Nanobody substitutions against a DUF1257 domain-containing protein

The site on this DUF1257 domain-containing protein from a Chloroflexota bacterium posed a mixed chemical problem. A helix presented nonpolar side chains among polar ones, while a nearby strand offered both hydrophobic side chains and backbone groups available for hydrogen bonding. A binder had to cover the greasy parts without burying polar groups unpartnered. Every structure and outcome described here was computed, and none was measured.

Target sequence: MSHFTRVRTQFRDLDRMRTALVDLGYTVEEGAVRGYQGRQEKADIVVRTDTDFDIGFRREGESVIMVGDFWGLRINRSEFLQQVTQRYAYLTVSEQAAANGWQMTTEEVQEDGSIRLVMQRWA

Starting nanobody (VHH): QVQLQESGGGLVQAGGSLRLSCKASGIIYDTYVPTWYRQAPGKERELVALIFLSGTSATVDSVKGRFTISRDNVQNTVYLEMNNLKPEDTAVYYCNAQNLLTDEDYWGQGTQVTVSS

A model of the two together, with the target as the first chain:
Amino acid sequence: MSHFTRVRTQFRDLDRMRTALVDLGYTVEEGAVRGYQGRQEKADIVVRTDTDFDIGFRREGESVIMVGDFWGLRINRSEFLQQVTQRYAYLTVSEQAAANGWQMTTEEVQEDGSIRLVMQRWA
Amino acid sequence: QVQLQESGGGLVQAGGSLRLSCKASGIIYDTYVPTWYRQAPGKERELVALIFLSGTSATVDSVKGRFTISRDNVQNTVYLEMNNLKPEDTAVYYCNAQNLLTDEDYWGQGTQVTVSS
């Protein structure tokens, strides 16, 4: 049985979400989220996958909800949200740092793929 | 009920090392950015280091090469490893967790680090 799942998220900024998703390598569009048997639901951000099913994000009031037919998707929902949240947090910290006169630069890329950054004051 | 509990502070001679810990309960660090701050007597609280869920981290230039922030997601704990300590590192060190999605913001009580010459 196919069901669109709607999950309320803590995200507030759709533009930052869009940037985060693109940075993670996703193709993002506006329009309809595709589900089982040709079902569709409108979303502000549509994440295309390598399947016929999409993940969507839609503003409802001050909240952003995630929409998708996760039975048909190849993406682990929890893992996906963690990746998006992590990139969103990085973008937020980077913006706040810049506003306060810090810049973040790469010092080292670790063997496990993590990055060591240095925060410097503008000269 | 959210709690951040710091430990590992103490008195150490210049050139020495300390490892601070911040264990969280009541939250999981996944949507929070754990951060270390410090405040020396008569000075404003200043940023030291922060870490993301991925292990990507940032430290301020003044402690570059001497301090390393890390995390253990299983223990829900964040660490600050401080090497080659100097008297100017003397301060109360505070653990902070900010949820950058919701503006929730939690602080530990602080742990004293004293570096003697």

Residues are numbered sequentially along each chain, not by an antibody scheme. In the starting model, binder residues 57 to 61, spanning the end of CDR2 and the adjoining framework, paired backbone to backbone with the target strand at Ile115, Leu117 and Met119. Binder Leu50, Phe52 and Leu100 gathered around Val93 on the target helix, and CDR3 also reached the target loop at Gln10 and Phe11. Each trial was built on, and compared with, the leading design at that point, called the incumbent.

Trial 1. L50V, in CDR2, ranked worse and was dropped. Valine still met target Val93, as leucine had. Elsewhere, binder Thr31 lost target Thr85 and binder Thr56 lost its hydrogen bond to the target Ile115 backbone, although binder Val60 gained target Met119. The shorter side chain probably filled the space beside the helix less well, letting the binder settle differently.

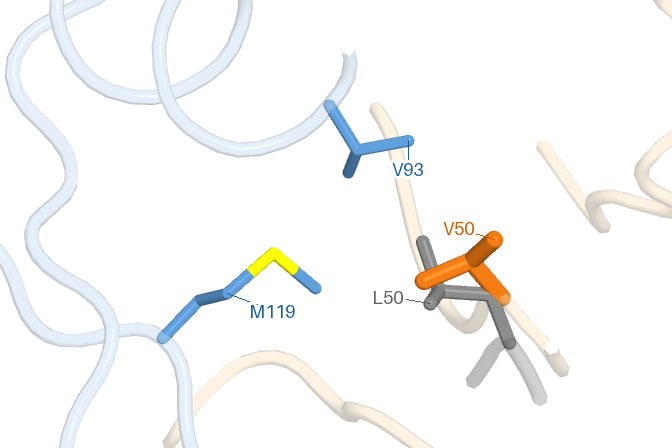
L50V near target Val93 and Met119, with the old side chain in gray, the new one in orange and the target's residues in blue. Here and below, any dashes link polar atoms that lie close in one sampled model; the description keeps to bonds found in a majority of the models.

Trial 2. L50A, at the same CDR2 position, ranked far worse and was discarded. The binder could no longer be placed reliably, so there were no new contacts to set against leucine's contact with target Val93. The progression from leucine to valine to alanine suggested that this spot needed enough hydrocarbon to span the gap to the target.

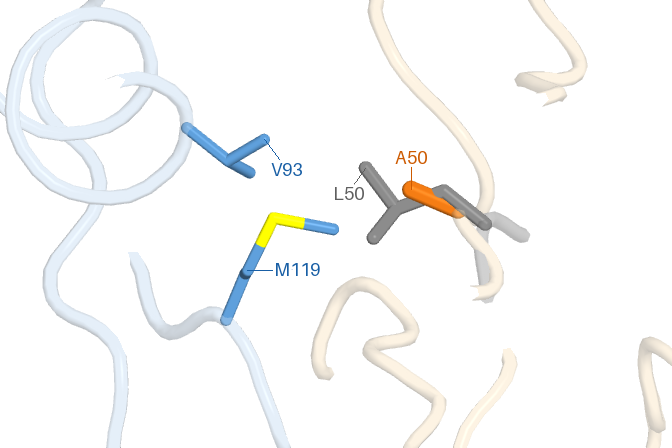
L50A, shown with target Val93 and Met119.

Trial 3. With A58P, in CDR2, the modelled interface deteriorated sharply, and the incumbent stayed. Alanine had rested against target Leu117 and Met119, between two binder residues that hydrogen-bonded to the strand. The proline variant gave no dependable binding arrangement. Proline restricts the backbone and lacks an amide hydrogen, so it may have distorted the extended stretch needed for pairing.

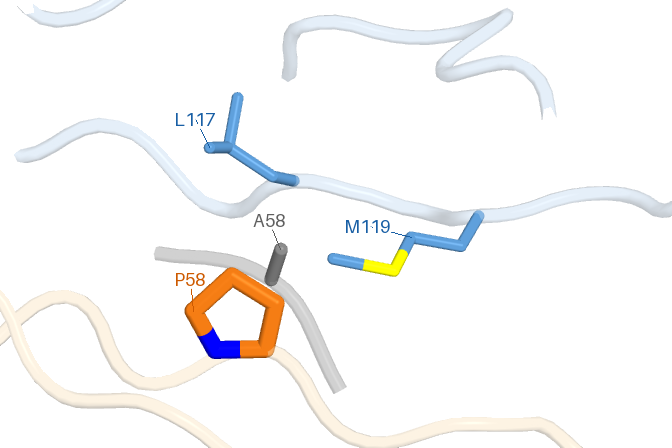
A58P beside target Leu117 and Met119.

Trial 4. L53F, in CDR2, ranked better and became the incumbent. Phenylalanine lay against target Gln82 and Gln86, the same partners leucine had. A flat ring may have sat more comfortably on the glutamine side chains, but the unchanged contacts did not explain the gain or establish a need for an aromatic residue.

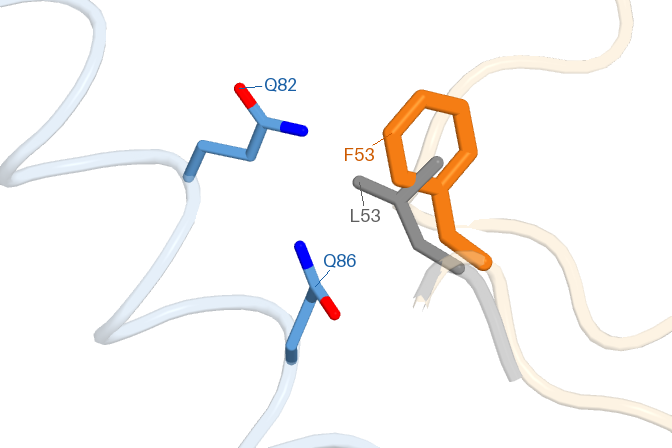
L53F with target Gln82 and Gln86.

Trial 5. D103E, in CDR3, left the ranking essentially unchanged and was not adopted. Aspartate had made no consistent contact, and glutamate, longer by a methylene, only grazed target Arg16, Thr92 and Gln96. Binder Gln98 gained a hydrogen bond to target Gln96, while binder Phe52 lost target Ala89. In this model the acid came near the arginine without forming a salt bridge.

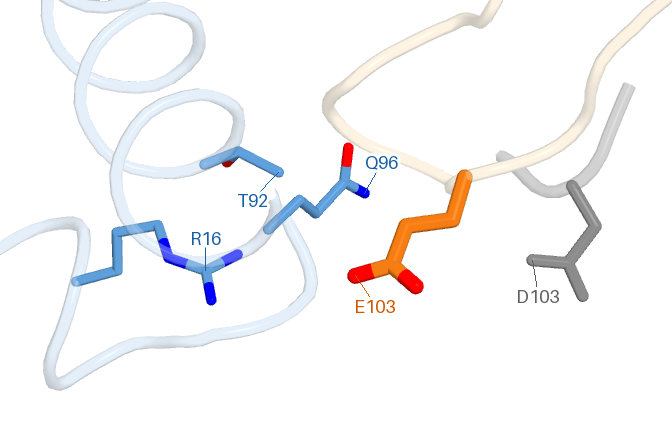
D103E and target Arg16, Thr92 and Gln96.

Trial 6. F52V, F53Y and T56V, all in CDR2, were together predicted to destabilize the complex strongly and were rejected. Binder Val52 kept target Ala89 and Val93 but exchanged Tyr90 for Thr92. Binder Tyr53 left target Gln82 and Gln86 for Gln10. Binder Val56, lacking threonine's hydroxyl, lost the hydrogen bond to target Ile115 and touched Ala89 and Ile115 instead of Ile115 and Leu117. Binder Thr31, Val33 and Lys64 also lost contacts. Such widespread change suggested that the binder had shifted, though no single substitution could be blamed.

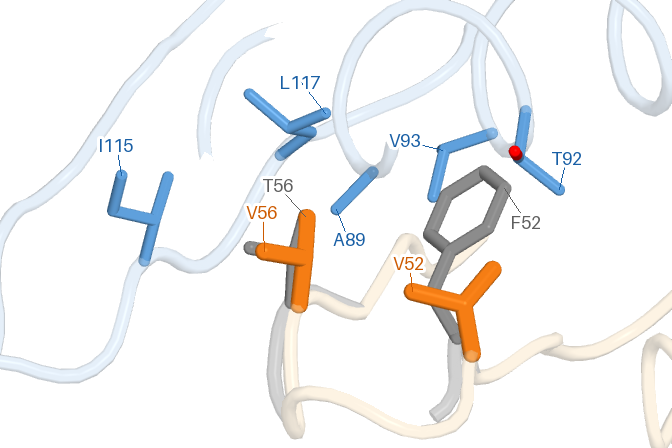
T56V and F52V with target Ala89, Thr92, Val93, Ile115 and Leu117, the old binder overlaid on the new pose.

Trial 7. For D30S in CDR1, S57T in CDR2 and Q98L in CDR3, the predicted effect was strongly negative, and none was kept. In the incumbent, binder Asp30 had touched target Thr85, binder Ser57 had paired with the backbone of target Ile115 and Leu117, and binder Gln98 had brushed target Gln96. The variant could not be positioned with any certainty. It had lost a charge, gained a branch in the pairing strand and traded an amide for a hydrocarbon, and these effects could not be separated.

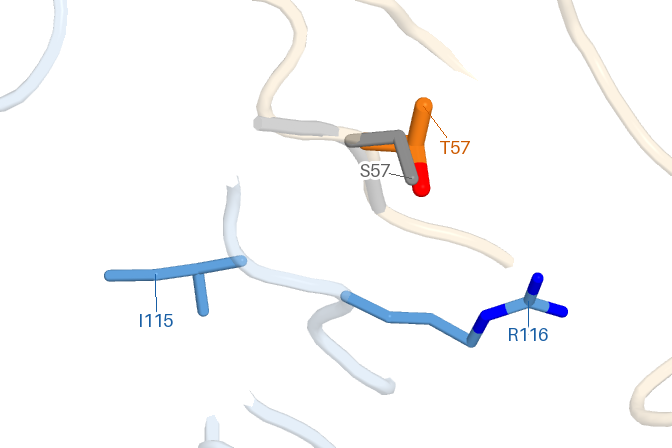
S57T alongside target Ile115 and Arg116.

Trial 8. T59Y, in CDR2, was predicted to destabilize the complex and was set aside. The backbone hydrogen bonds to target Leu117 and Met119 survived, and the tyrosine added a contact with target Arg116. However, binder Lys64 lost target Glu107. The ring may have crowded its neighbor, and threonine's natural preference for strands may also have mattered.

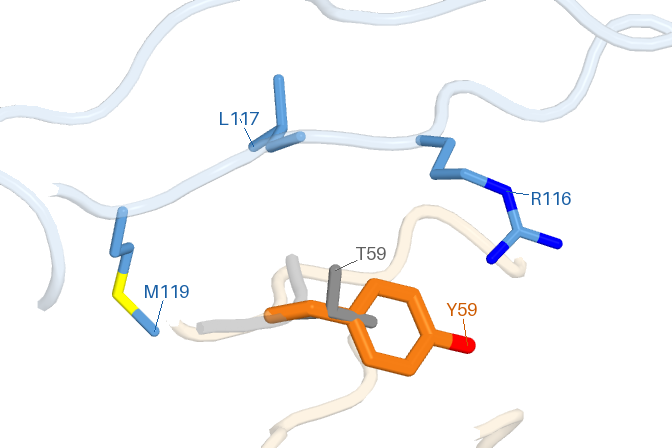
T59Y with target Arg116, Leu117 and Met119.

Trial 9. With L100P, in CDR3, the modelled interface improved, and this design became the incumbent. Proline sat against target Ala89 and Thr92, just as leucine had. New hydrogen bonds joined binder Gln98 to target Gln96 and binder Asn99 to target Gln10. Proline probably held the loop in a shape that presented these neighbors well, while remaining nonpolar enough for the helix surface.

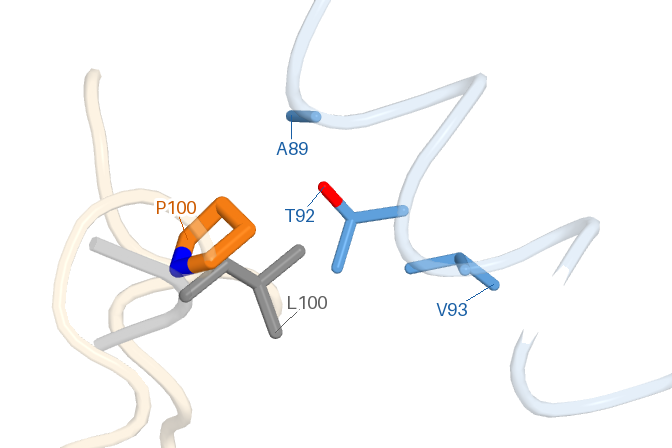
L100P beside target Ala89, Thr92 and Val93.

Trial 10. V33T, in CDR1, ranked worse and was not retained. Both residues touched target Val93, and no other contact changed. Threonine has nearly valine's shape but carries a hydroxyl in place of a methyl, so the likely cost was putting a polar group against a hydrophobic side chain that could not hydrogen-bond with it.

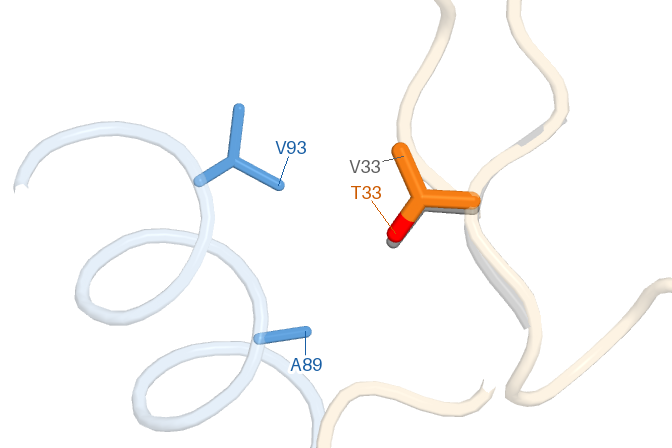
V33T near target Ala89 and Val93.

Trial 11. S54H and T56R in CDR2, combined with L101Q in CDR3, ranked far worse, leaving the incumbent in place. Binder His54 leaned on target Gln86, which serine had only skimmed. Binder Arg56 stayed against target Ile115 and Leu117 but lost threonine's hydrogen bond. Binder Gln101 kept target Gln10, Phe11 and Tyr88 but lost Thr85, and binder Thr102 lost target Gln10. Binder Phe53 gained target Thr85 and Ala89, and the binder Pro100 backbone formed a hydrogen bond to target Thr92. Placing charged or polar side chains on hydrophobic patches plausibly outweighed those additions, although the individual costs were unknown.

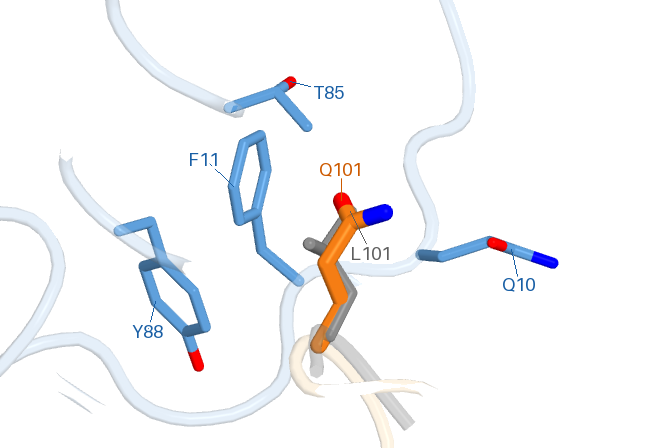
L101Q among target Gln10, Phe11, Thr85 and Tyr88.

Trial 12. S57T alone, in CDR2, had a neutral predicted effect and was not adopted. Threonine preserved serine's backbone pairing with target Ile115 and Leu117, and the hydrogen bond from binder Pro100 to target Thr92 appeared again. This tolerance pointed toward D30S or Q98L as the trouble in trial 7, although the incumbent had changed since then.

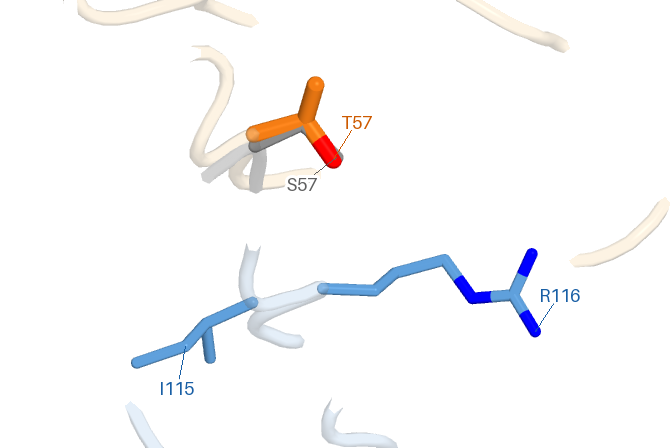
S57T with target Ile115 and Arg116.

Trial 13. F52L, in CDR2, ranked about level with the incumbent, which was retained. Phenylalanine had covered target Tyr90 and Val93, whereas leucine covered Ala89 and Tyr90. The bond between binder Pro100 and target Thr92 also formed. A sizeable hydrophobic side chain apparently sufficed here, with or without a ring.

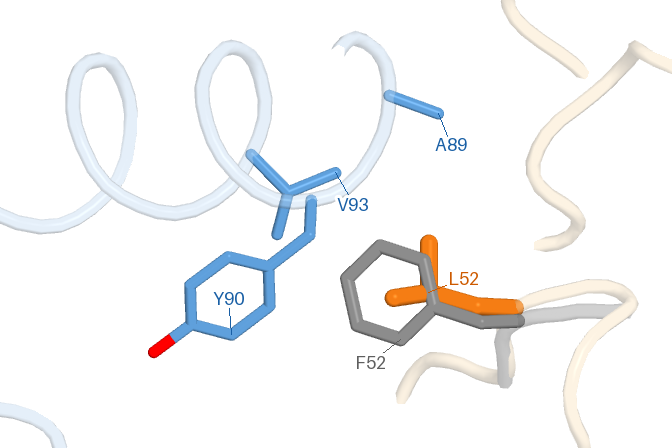
F52L against target Ala89, Tyr90 and Val93.

Trial 14. Under S57I, in CDR2, the modelled interface neither improved nor deteriorated appreciably, so the incumbent stood. Isoleucine kept the backbone pairing with target Ile115 and Leu117 and added a contact with target Arg116, and binder Pro100 again bonded to target Thr92. Since serine, threonine and isoleucine performed alike, this position seemed to contribute mainly through its backbone.

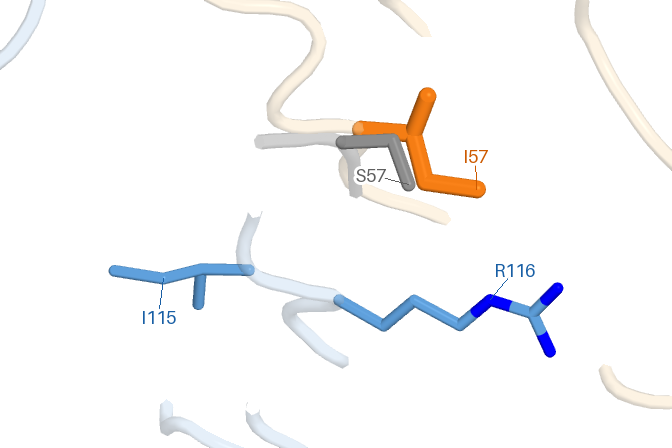
S57I next to target Ile115 and Arg116.

Trial 15. P34M in CDR1, with F53S and S57T in CDR2, was predicted to stabilize the complex, and all three were carried forward. Neither proline nor methionine at binder position 34 made a lasting target contact. Binder Ser53 only grazed target Gln86, where phenylalanine had rested, and binder Thr57 kept the strand pairing. Binder Pro100 gained its bond to target Thr92, while binder Val60 lost target Met119 and binder Gln98 lost its bond to target Gln96. These contacts did not explain the gain. Because S57T had been neutral alone, the benefit probably involved one or both of the other substitutions, perhaps through methionine altering the binder's own packing.

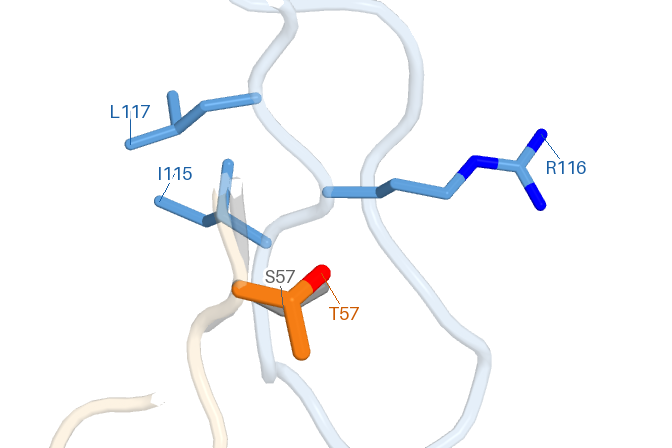
S57T along target Ile115, Arg116 and Leu117.

Trial 16. D103E, in CDR3 of the new incumbent, had a positive predicted effect and was kept. Aspartate had made only glancing contact with target Thr92 and Gln96. Glutamate formed a salt bridge with target Arg16, lay against Thr92 and hydrogen-bonded to Gln96. Binder Val60 recovered target Met119, and binder Gln98 its bond to target Gln96. The same substitution had been neutral in trial 5, so the intervening changes, possibly including Pro100, seemed to have positioned the loop where the longer acid could reach its partners.

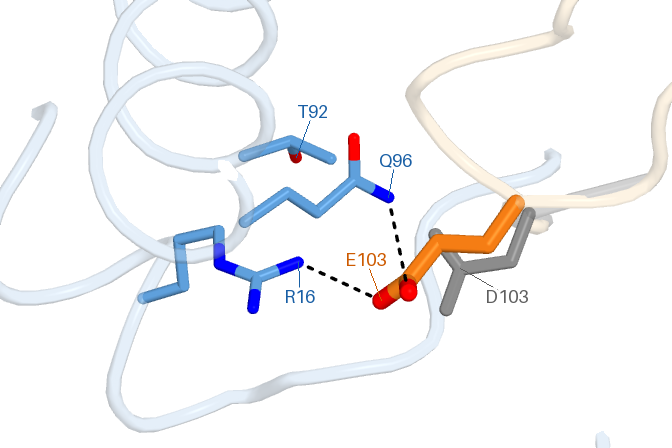
D103E with target Arg16, Thr92 and Gln96.

The design from trial 16 was the best overall. It carried P34M, L53S, S57T, L100P and D103E, ranked far better than the start and had a confidently predicted interface.

Final nanobody: QVQLQESGGGLVQAGGSLRLSCKASGIIYDTYVMTWYRQAPGKERELVALIFSSGTTATVDSVKGRFTISRDNVQNTVYLEMNNLKPEDTAVYYCNAQNPLTEEDYWGQGTQVTVSS

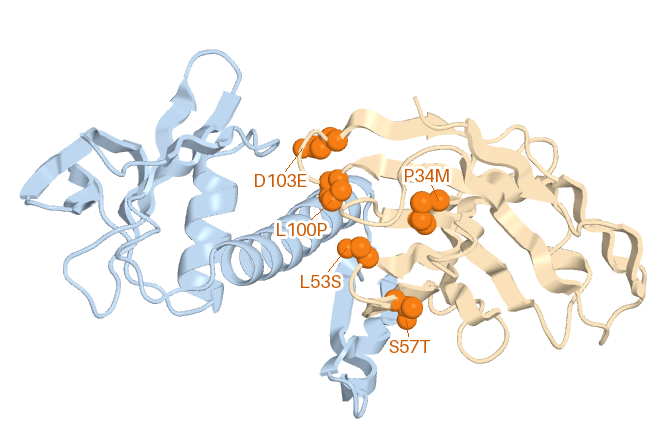
The whole final complex, with the target in pale blue, the binder in pale orange and the side chains that differ from the start as orange spheres.

Along the target strand from Ile115 to Met119, the predictions favored uninterrupted backbone pairing through binder positions 57, 59 and 61. Position 57 accepted serine, threonine or isoleucine, while alanine at 58 and threonine at 59 were preferred to proline and tyrosine, respectively. Around target Ala89, Tyr90 and Val93, they favored a hydrophobic cluster of binder Val33, Leu50 and either phenylalanine or leucine at 52. Position 53 did not appear to require bulk.

In CDR3, the predictions favored proline at 100 against the helix and, in the final context, glutamate at 103 reaching target Arg16 and Gln96. Binder Leu101 beside target Phe11 and Tyr88, and binder Thr56 beside target Ile115 and Leu117, seemed worth preserving, though they had been replaced only in combinations. The changes to avoid, by these models, were shrinking Leu50, making position 33 polar, and putting proline at 58 or a bulky ring at 59 within the pairing strand.